Exploring a minibinder's interface with a MarR family regulator

The starting design is an 89-residue helical minibinder that lays its first two helices against a mostly helical surface of its target, a MarR family transcriptional regulator from Paludibacterium. All structures and outcomes described here are model predictions, and none has been checked by experiment.

Target: MSSQYERFSEALIHLLKNWRSALDTRFRPFGLSQARWHVLLKLLRANQMLAQCDLALRVGIEPASLVRLLDALEREGLVRREADPQDRRAKRVSLTDAGHALALELAAIADVMRTELLANVSPEALTQTIEVLELLERQAASLQERDAGHND

Starting design: MSERERFLEEFRRMFELFRLRSEEFRRIFRRKARERGRDYKDDPELRRAYRRLLRARLRFIEAYRFIYRDDPPPEFREEKEEIKRELRR

The two are predicted to dock like this:
């Protein structure tokens, strides 16, 4: 029993580490740090302008760190920032055509890697795995709320 | 050669074409941005490269369905329609 719980934890940690490392290797020819390709992919999936605070949440980084990343990406012509029509002091972000093209290529590389990762996984096993991972994500969120001491 | 192997070869071929067109577009983009500054957006060479990229992306998405079968990422449907609209212009 405890052996399987430890195996689960180790497998999850190692999978995530190896997945990130594989993506970094495949994205290395583009000269992109993990933070930069992560931002580009989040903007691609949003397929619209996002408030900078929303983008920081989606990427999982501090807003100040995101501002520095966006400064660099804008200098390279990959993103565009505009004043928010609802709040002139806020900024909204989108991909330029060049940023969109790069993000599509990064997404395609990630798509190919996923097909390779899942090549020997049956559809039934994949469905069951997704269901379990989604359950665990919800349970982990509940644990965080209890540990924070807030009554939600 | 099995039908699955044939589909995977087509998928790989479409992926490589898409990467080639993306690299070409980015190369032209960088050159035009340096040469024309802010006026690069309406450059005919850049627009043609972007259209070739979009055609390759569409073919890649179509080939990718052989891998995911009936469970495609939801964003692919919207992306395909947007690409088709852009290419009709």
């Amino acid at each position: 029993m405890s052996s399987q719980y430890e195996r689960f934890s180790e497998a999850l940690i190692h999978l995530l580490k190896n997945w990130r490392s594989a993506l970094d290797t495949r994205f290395r020819p583009f000269g992109l740090s993990q933070a930069r390709w992560h931002v580009l992919l989040k903007l691609l999936r949003a397929n619209q302008m996002l408030a900078q605070c929303d983008l920081a949440l989606r990427v999982g980084i501090e807003p100040a760190s995101l501002v520095r990343l966006l400064d660099a990406l804008e200098r390279e012509g990959l993103v565009r920032r505009e004043a928010d029509p609802q709040d002139r002091r806020a900024k909204r972000v989108s991909l330029t055509d060049a940023g969109h093209a790069l993000a599509l290529e990064l997404a395609a590389i990630a798509d190919v890697m996923r097909t390779e990762l899942l090549a020997n996984v049956s559809p039934e096993a994949l469905t069951q795995t997704i269901e379990v991972l989604e359950l665990l994500e919800r349970q982990a969120a509940s644990l965080q709320e209890r540990d924070a001491g807030h009554n939600d | 050669m099995s039908e699955r192997e044939r589909f995977l070869e087509e998928f790989r071929r479409m992926f490589e074409l898409f990467r080639l067109r993306s690299e070409e577009f980015r190369r032209i983009f960088r050159r035009k941005a340096r040469e024309r500054g802010r006026d690069y957006k309406d450059d005919p060479e850049l627009r043609r490269a972007y259209r070739r990229l979009l055609r390759a992306r569409l073919r890649f998405i179509e080939a990718y369905r052989f891998i995911y079968r009936d469970d495609p990422p939801p964003e692919f449907r919207e992306e395909k329609e947007e690409i088709k609209r852009e290419l009709r212009r």

On the binder's first helix, Phe11, Phe15, Phe18, Phe25 and Phe29 cover a stretch of target running from Asp97 to Val112. Binder Arg19 and Arg26 form salt bridges with target Glu105, and binder Ser22 hydrogen-bonds to it. The second helix adds Leu53, Arg57, Phe60, Tyr64 and Ile67, which lie along the target from Ala101 to Thr115. Each mutant below alters the binder and is compared with the best design so far.

1. What happens with Ser22→Gly, which removes a side chain from the first helix? Prediction: binding is essentially unchanged. Serine hydrogen-bonds to target Glu105 and rests against it, whereas glycine only grazes it. Binder Arg19 also loses its salt bridge to that glutamate. Neither polar contact seems essential in this setting, and the starting design remains the best so far.

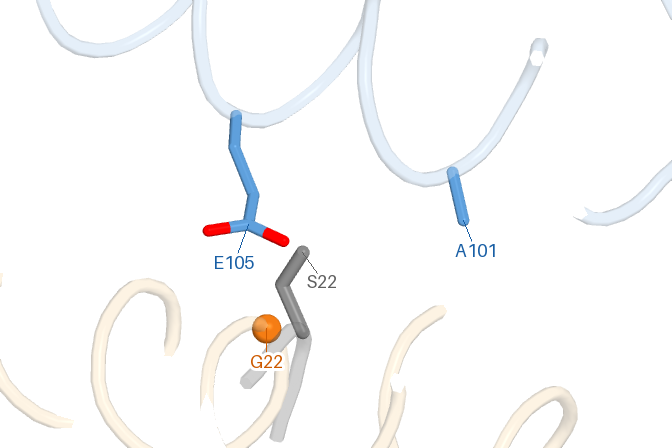
Ser22→Gly beside target Ala101 and Glu105, with the old side chain in gray, the new one in orange and target residues in blue. Each close-up shows one of several predicted models, with close polar atoms joined by dashes; only those that persist from model to model count as bonds in the text.

2. How does the design respond to Phe11→Tyr in the first helix together with Lys41→Asp in a loop? Prediction: computed binding goes up sharply. Tyrosine keeps phenylalanine's contact with target Val112. Lys41 has no steady partner, but aspartate reverses the charge and forms a salt bridge with target Arg80. Elsewhere, binder Arg19 gains contact with target Ile109, and binder Tyr50 meets target Ala101 and hydrogen-bonds to His100. The binder's Ser22 loses its hydrogen bond, and its Arg26 leaves target Leu102. The new charge pair plausibly contributes, but neither substitution is tested alone. Both are carried forward.

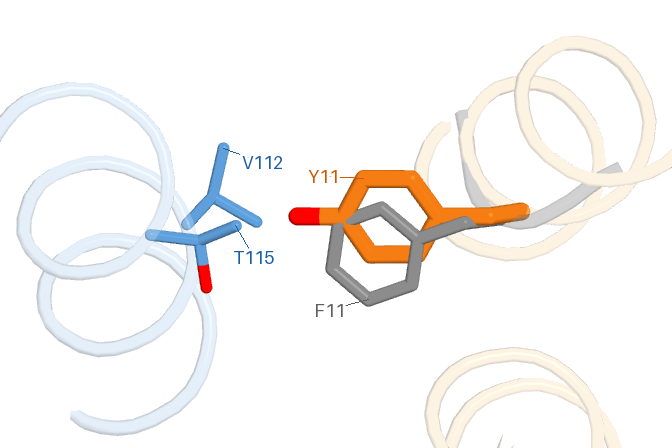
Phe11→Tyr with target Val112 and Thr115.

3. Does Arg19→Lys, which keeps a positive charge on the first helix, make a difference? Prediction: the mutant binds much more weakly. Arginine lies against target Glu105 and Ile109 and forms a salt bridge with the glutamate, while lysine scarcely reaches Glu105. Binder Phe60 also loses contact with target Val112. Since the first mutant tolerates losing this salt bridge, arginine's reach and broad, flat tip may matter as much as its charge. Arg19 stays.

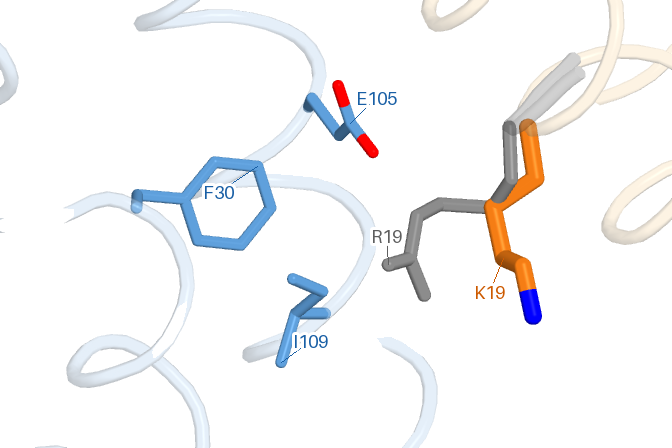
Arg19→Lys with target Phe30, Glu105 and Ile109.

4. What follows from Arg57→Tyr on the second helix? Prediction: binding is greatly improved. Both side chains rest on target Leu104, and an aromatic ring may cover that nonpolar residue better than a flexible, charged chain. The contacts alone do not explain so large a gain, especially as binder Ile67 leaves target Thr115 and binder Glu86 comes close to the like-charged target Asp97. Tyr57 joins the best design so far.

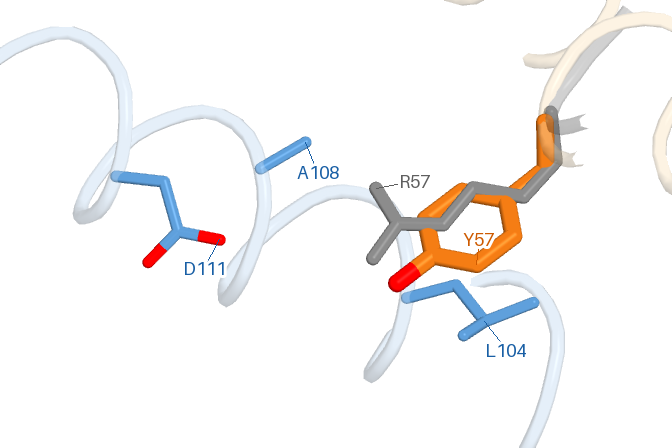
Arg57→Tyr with target Leu104, Ala108 and Asp111.

5. What is the effect of pairing Ser22→His with Glu86→Lys, on the third helix? Prediction: this is expected to be a far weaker binder. Where serine simply touches target Glu105, histidine hydrogen-bonds to it, presses against Ala101 and Leu102, and bonds to their backbone. Lys86 removes the like-charge pairing with target Asp97 and touches His100. Binder Arg4 gains a hydrogen bond to the backbone of target Ala119, but binder Arg19 no longer lies against Glu105. Crowding at position 22 could outweigh the added contacts, though the two effects cannot be separated. Neither substitution is kept.

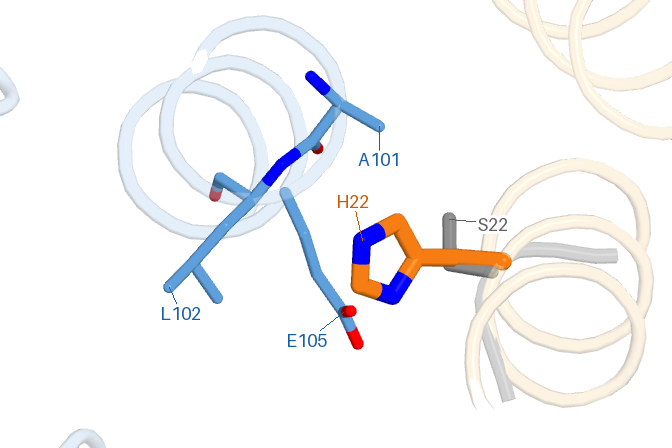
Ser22→His with target Ala101, Leu102 and Glu105.

6. What about Ser22→Arg on its own, placing a positive charge near target Glu105? Prediction: computed binding goes down steeply. Arginine forms a salt bridge with Glu105 and spreads onto target Ala101 and Leu102. However, binder Arg26 loses its own bridge to Glu105, and binder Arg19 stops resting against it. The newcomer seems to displace its neighbors, a cost that offsets its extra contacts. Serine is retained.

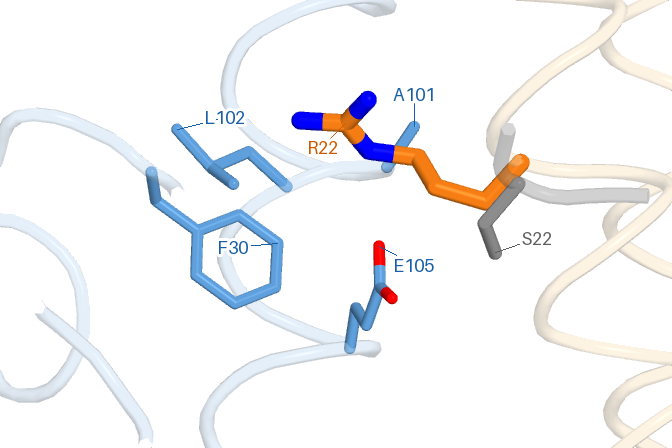
Ser22→Arg with target Phe30, Ala101, Leu102 and Glu105.

7. How does Arg12→Tyr, early in the first helix, fare? Prediction: the mutant is expected to bind more tightly. Arginine makes no lasting contact with the target, whereas tyrosine settles on target Val112, which binder Tyr11 and Phe15 also touch. The ring probably extends the cover over this nonpolar patch. This mutant becomes the best design so far.

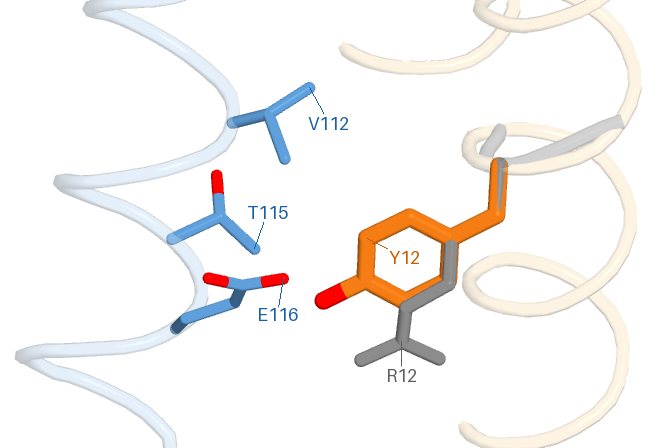
Arg12→Tyr with target Val112, Thr115 and Glu116.

8. What does one extra methyl group do, as in Ser22→Thr? Prediction: binding is reduced. Threonine keeps serine's contact with target Glu105 and adds a hydrogen bond to it, while binder Tyr68 gains one to target Thr115. These contacts do not account for the loss. With glycine tolerated and the larger residues all appearing in poorer mutants, space may be tight here, and threonine's branched shape is also less suited to a helix. Ser22 remains.

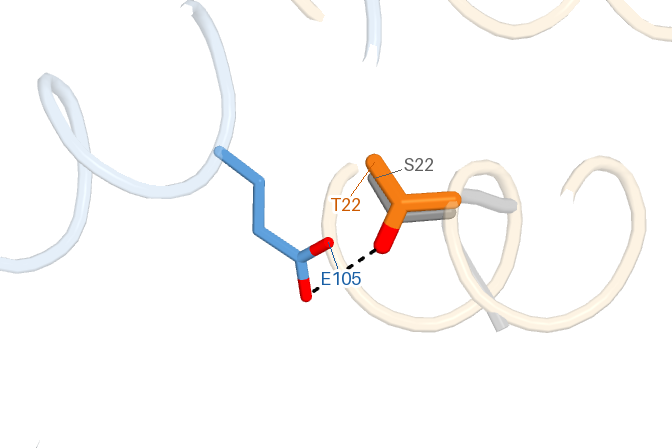
Ser22→Thr with target Glu105.

9. Does Glu82→Ser, on the third helix, shift the outcome? Prediction: binding stays about the same. Glutamate rests against Asn47, in a target loop, and hydrogen-bonds to it. Serine gives up the close fit but keeps a hydrogen bond, suggesting that neither length nor charge is critical. The substitution is not carried forward.

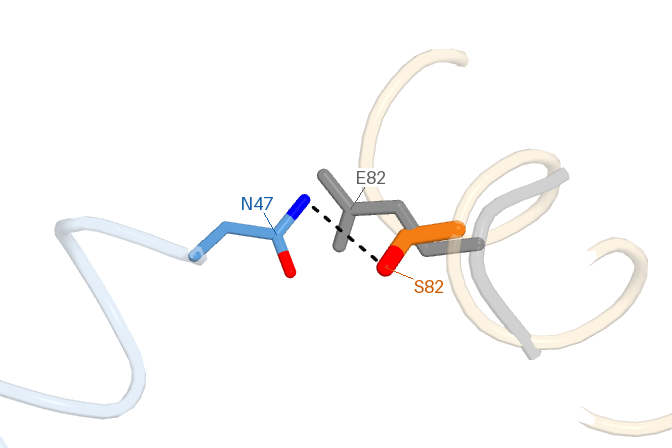
Glu82→Ser with target Asn47.

10. What comes of exchanging one ring for another with Tyr50→His, on the second helix? Prediction: the change is expected to hurt binding. Tyrosine lies on target Asp97 and Ala101 and hydrogen-bonds to His100, but histidine keeps only the Asp97 contact. Binder Ile83 also loses touch with target Leu104. The smaller ring is probably too short to span this site, so Tyr50 is kept.

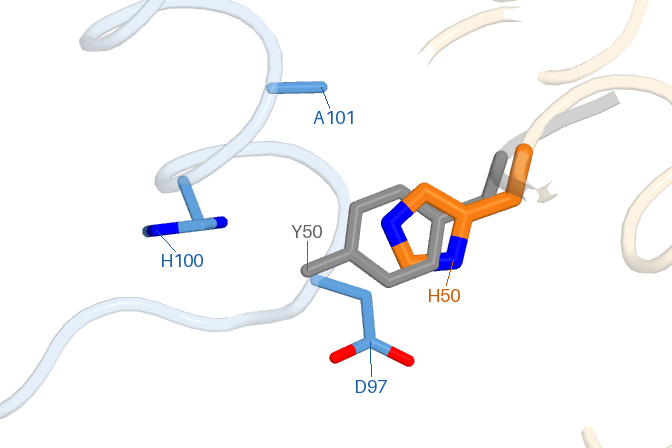
Tyr50→His with target Asp97, His100 and Ala101.

11. How does lengthening the loop's acidic side chain, with Asp41→Glu, affect the design? Prediction: there is no appreciable change in binding. Both residues form a salt bridge with Arg80, on a target strand. The loop apparently accommodates either length, and the design keeps Asp41.

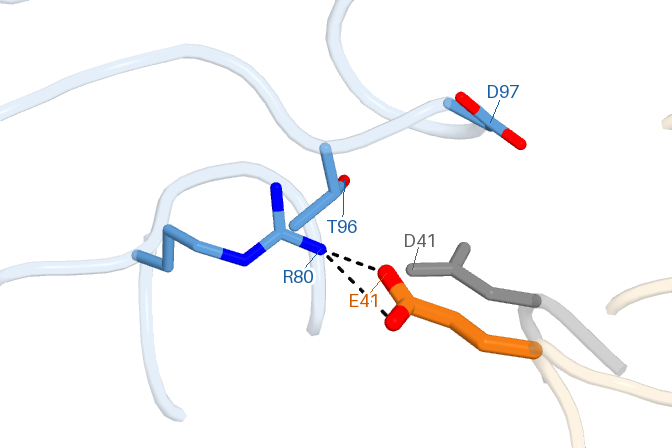
Asp41→Glu with target Arg80, Thr96 and Asp97.

12. What happens when Arg26→Gln on the first helix is combined with Tyr57→Glu on the second? Prediction: binding is greatly reduced. The mutant cannot be placed reliably on the target, so its contacts are unknown. Beforehand, Arg26 rests on target Phe30 and pairs with Glu105, and Tyr57 covers target Leu104. Glutamine cannot form a salt bridge, and glutamate would put a charge against a nonpolar side chain. Either or both could be responsible, and both are discarded.

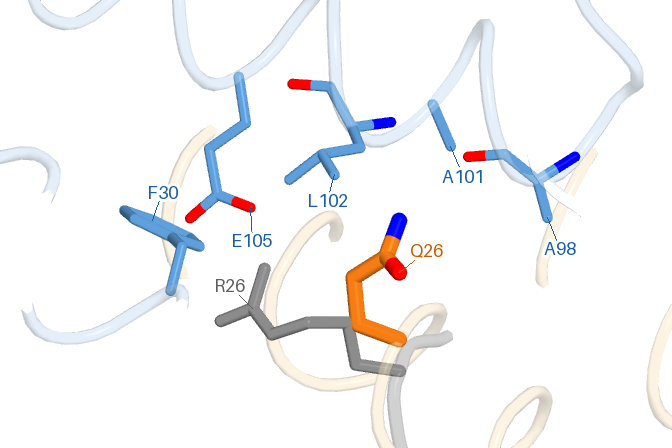
Arg26→Gln, with the mutant laid onto the earlier design's pose, beside target Phe30, Ala101, Leu102 and Glu105.

13. What if the third helix's acid is shortened, with Glu82→Asp? Prediction: computed binding holds roughly level. Like glutamate, aspartate touches target Asn47 and hydrogen-bonds to it. Together with the serine mutant, this suggests that various polar side chains can serve here. Glu82 stays in place.

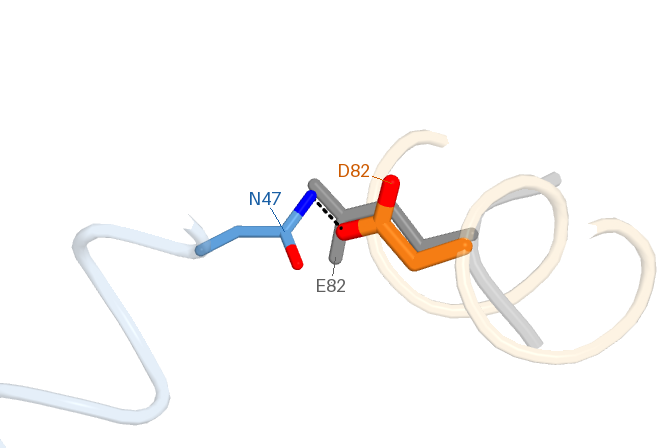
Glu82→Asp with target Asn47.

14. What does Phe18→Asp do in the middle of the first helix? Prediction: it is expected to make a much weaker binder. Phenylalanine sits on target Leu104, Glu105 and Ala108, whereas the mutant has no dependable modelled position. Aspartate would remove a broad nonpolar surface and bring a negative charge near Glu105, both likely costs. Phe18 is retained.

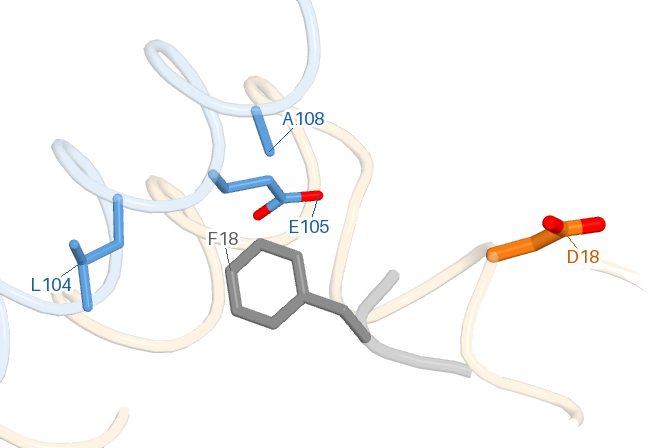
Phe18→Asp, with the mutant laid onto the earlier design's pose, beside target Leu104, Glu105 and Ala108.

15. And Phe25→Lys, farther along the same helix? Prediction: computed binding drops heavily. Phenylalanine covers target Ala98 and Ala101, and with lysine no trustworthy arrangement of the complex emerges. Small alanines probably leave a shallow nonpolar surface that suits a ring and offers little to a charge. The substitution is not kept.

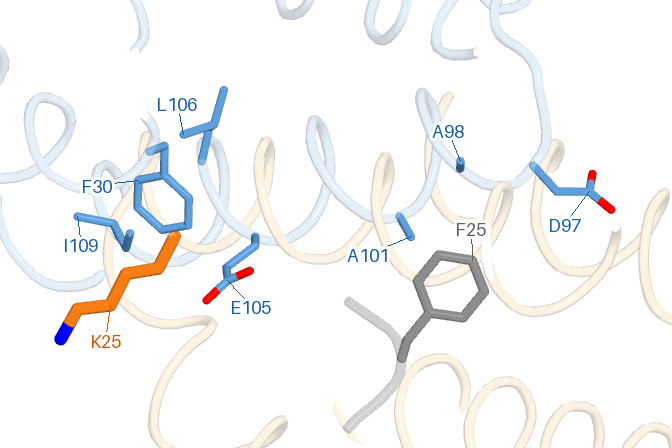
Phe25→Lys, with the mutant laid onto the earlier design's pose, among target residues including Asp97, Ala98 and Ala101.

The best design overall is the seventh mutant, carrying Phe11→Tyr, Arg12→Tyr, Lys41→Asp and Arg57→Tyr. It is predicted to bind far more tightly than the starting design, and its interface is modelled with confidence. Here binder Tyr11 also hydrogen-bonds to target Thr115 and to the backbone of Asp111 and Val112.

Final design: MSERERFLEEYYRMFELFRLRSEEFRRIFRRKARERGRDYDDDPELRRAYRRLLRAYLRFIEAYRFIYRDDPPPEFREEKEEIKRELRR

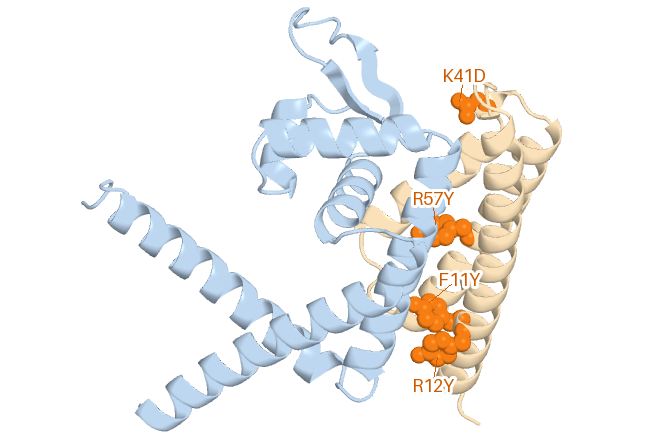
The whole final complex, with the target in pale blue, the binder in pale orange and side chains that differ from the start as orange spheres.

For this target, the predictions favor aromatic cover along its helical face. Binder Phe18 and Phe25 sit over the target's Leu104, Ala108, Ala98 and Ala101, with Tyr57 on target Leu104, Tyr12 on target Val112 and Tyr50 reaching target His100. Binder Tyr11, Phe15, Phe29 and Phe60 complete that surface, though none is tested alone.

Around target Glu105, the predictions favor arginine at binder position 19, probably also at 26, and a small residue at 22. Either acid at binder position 41 can pair with target Arg80, while position 82 accepts several polar partners for target Asn47. They argue against charges in place of the central rings, lysine at 19, histidine at 50 and anything larger than serine at 22, even when it adds a hydrogen bond or salt bridge.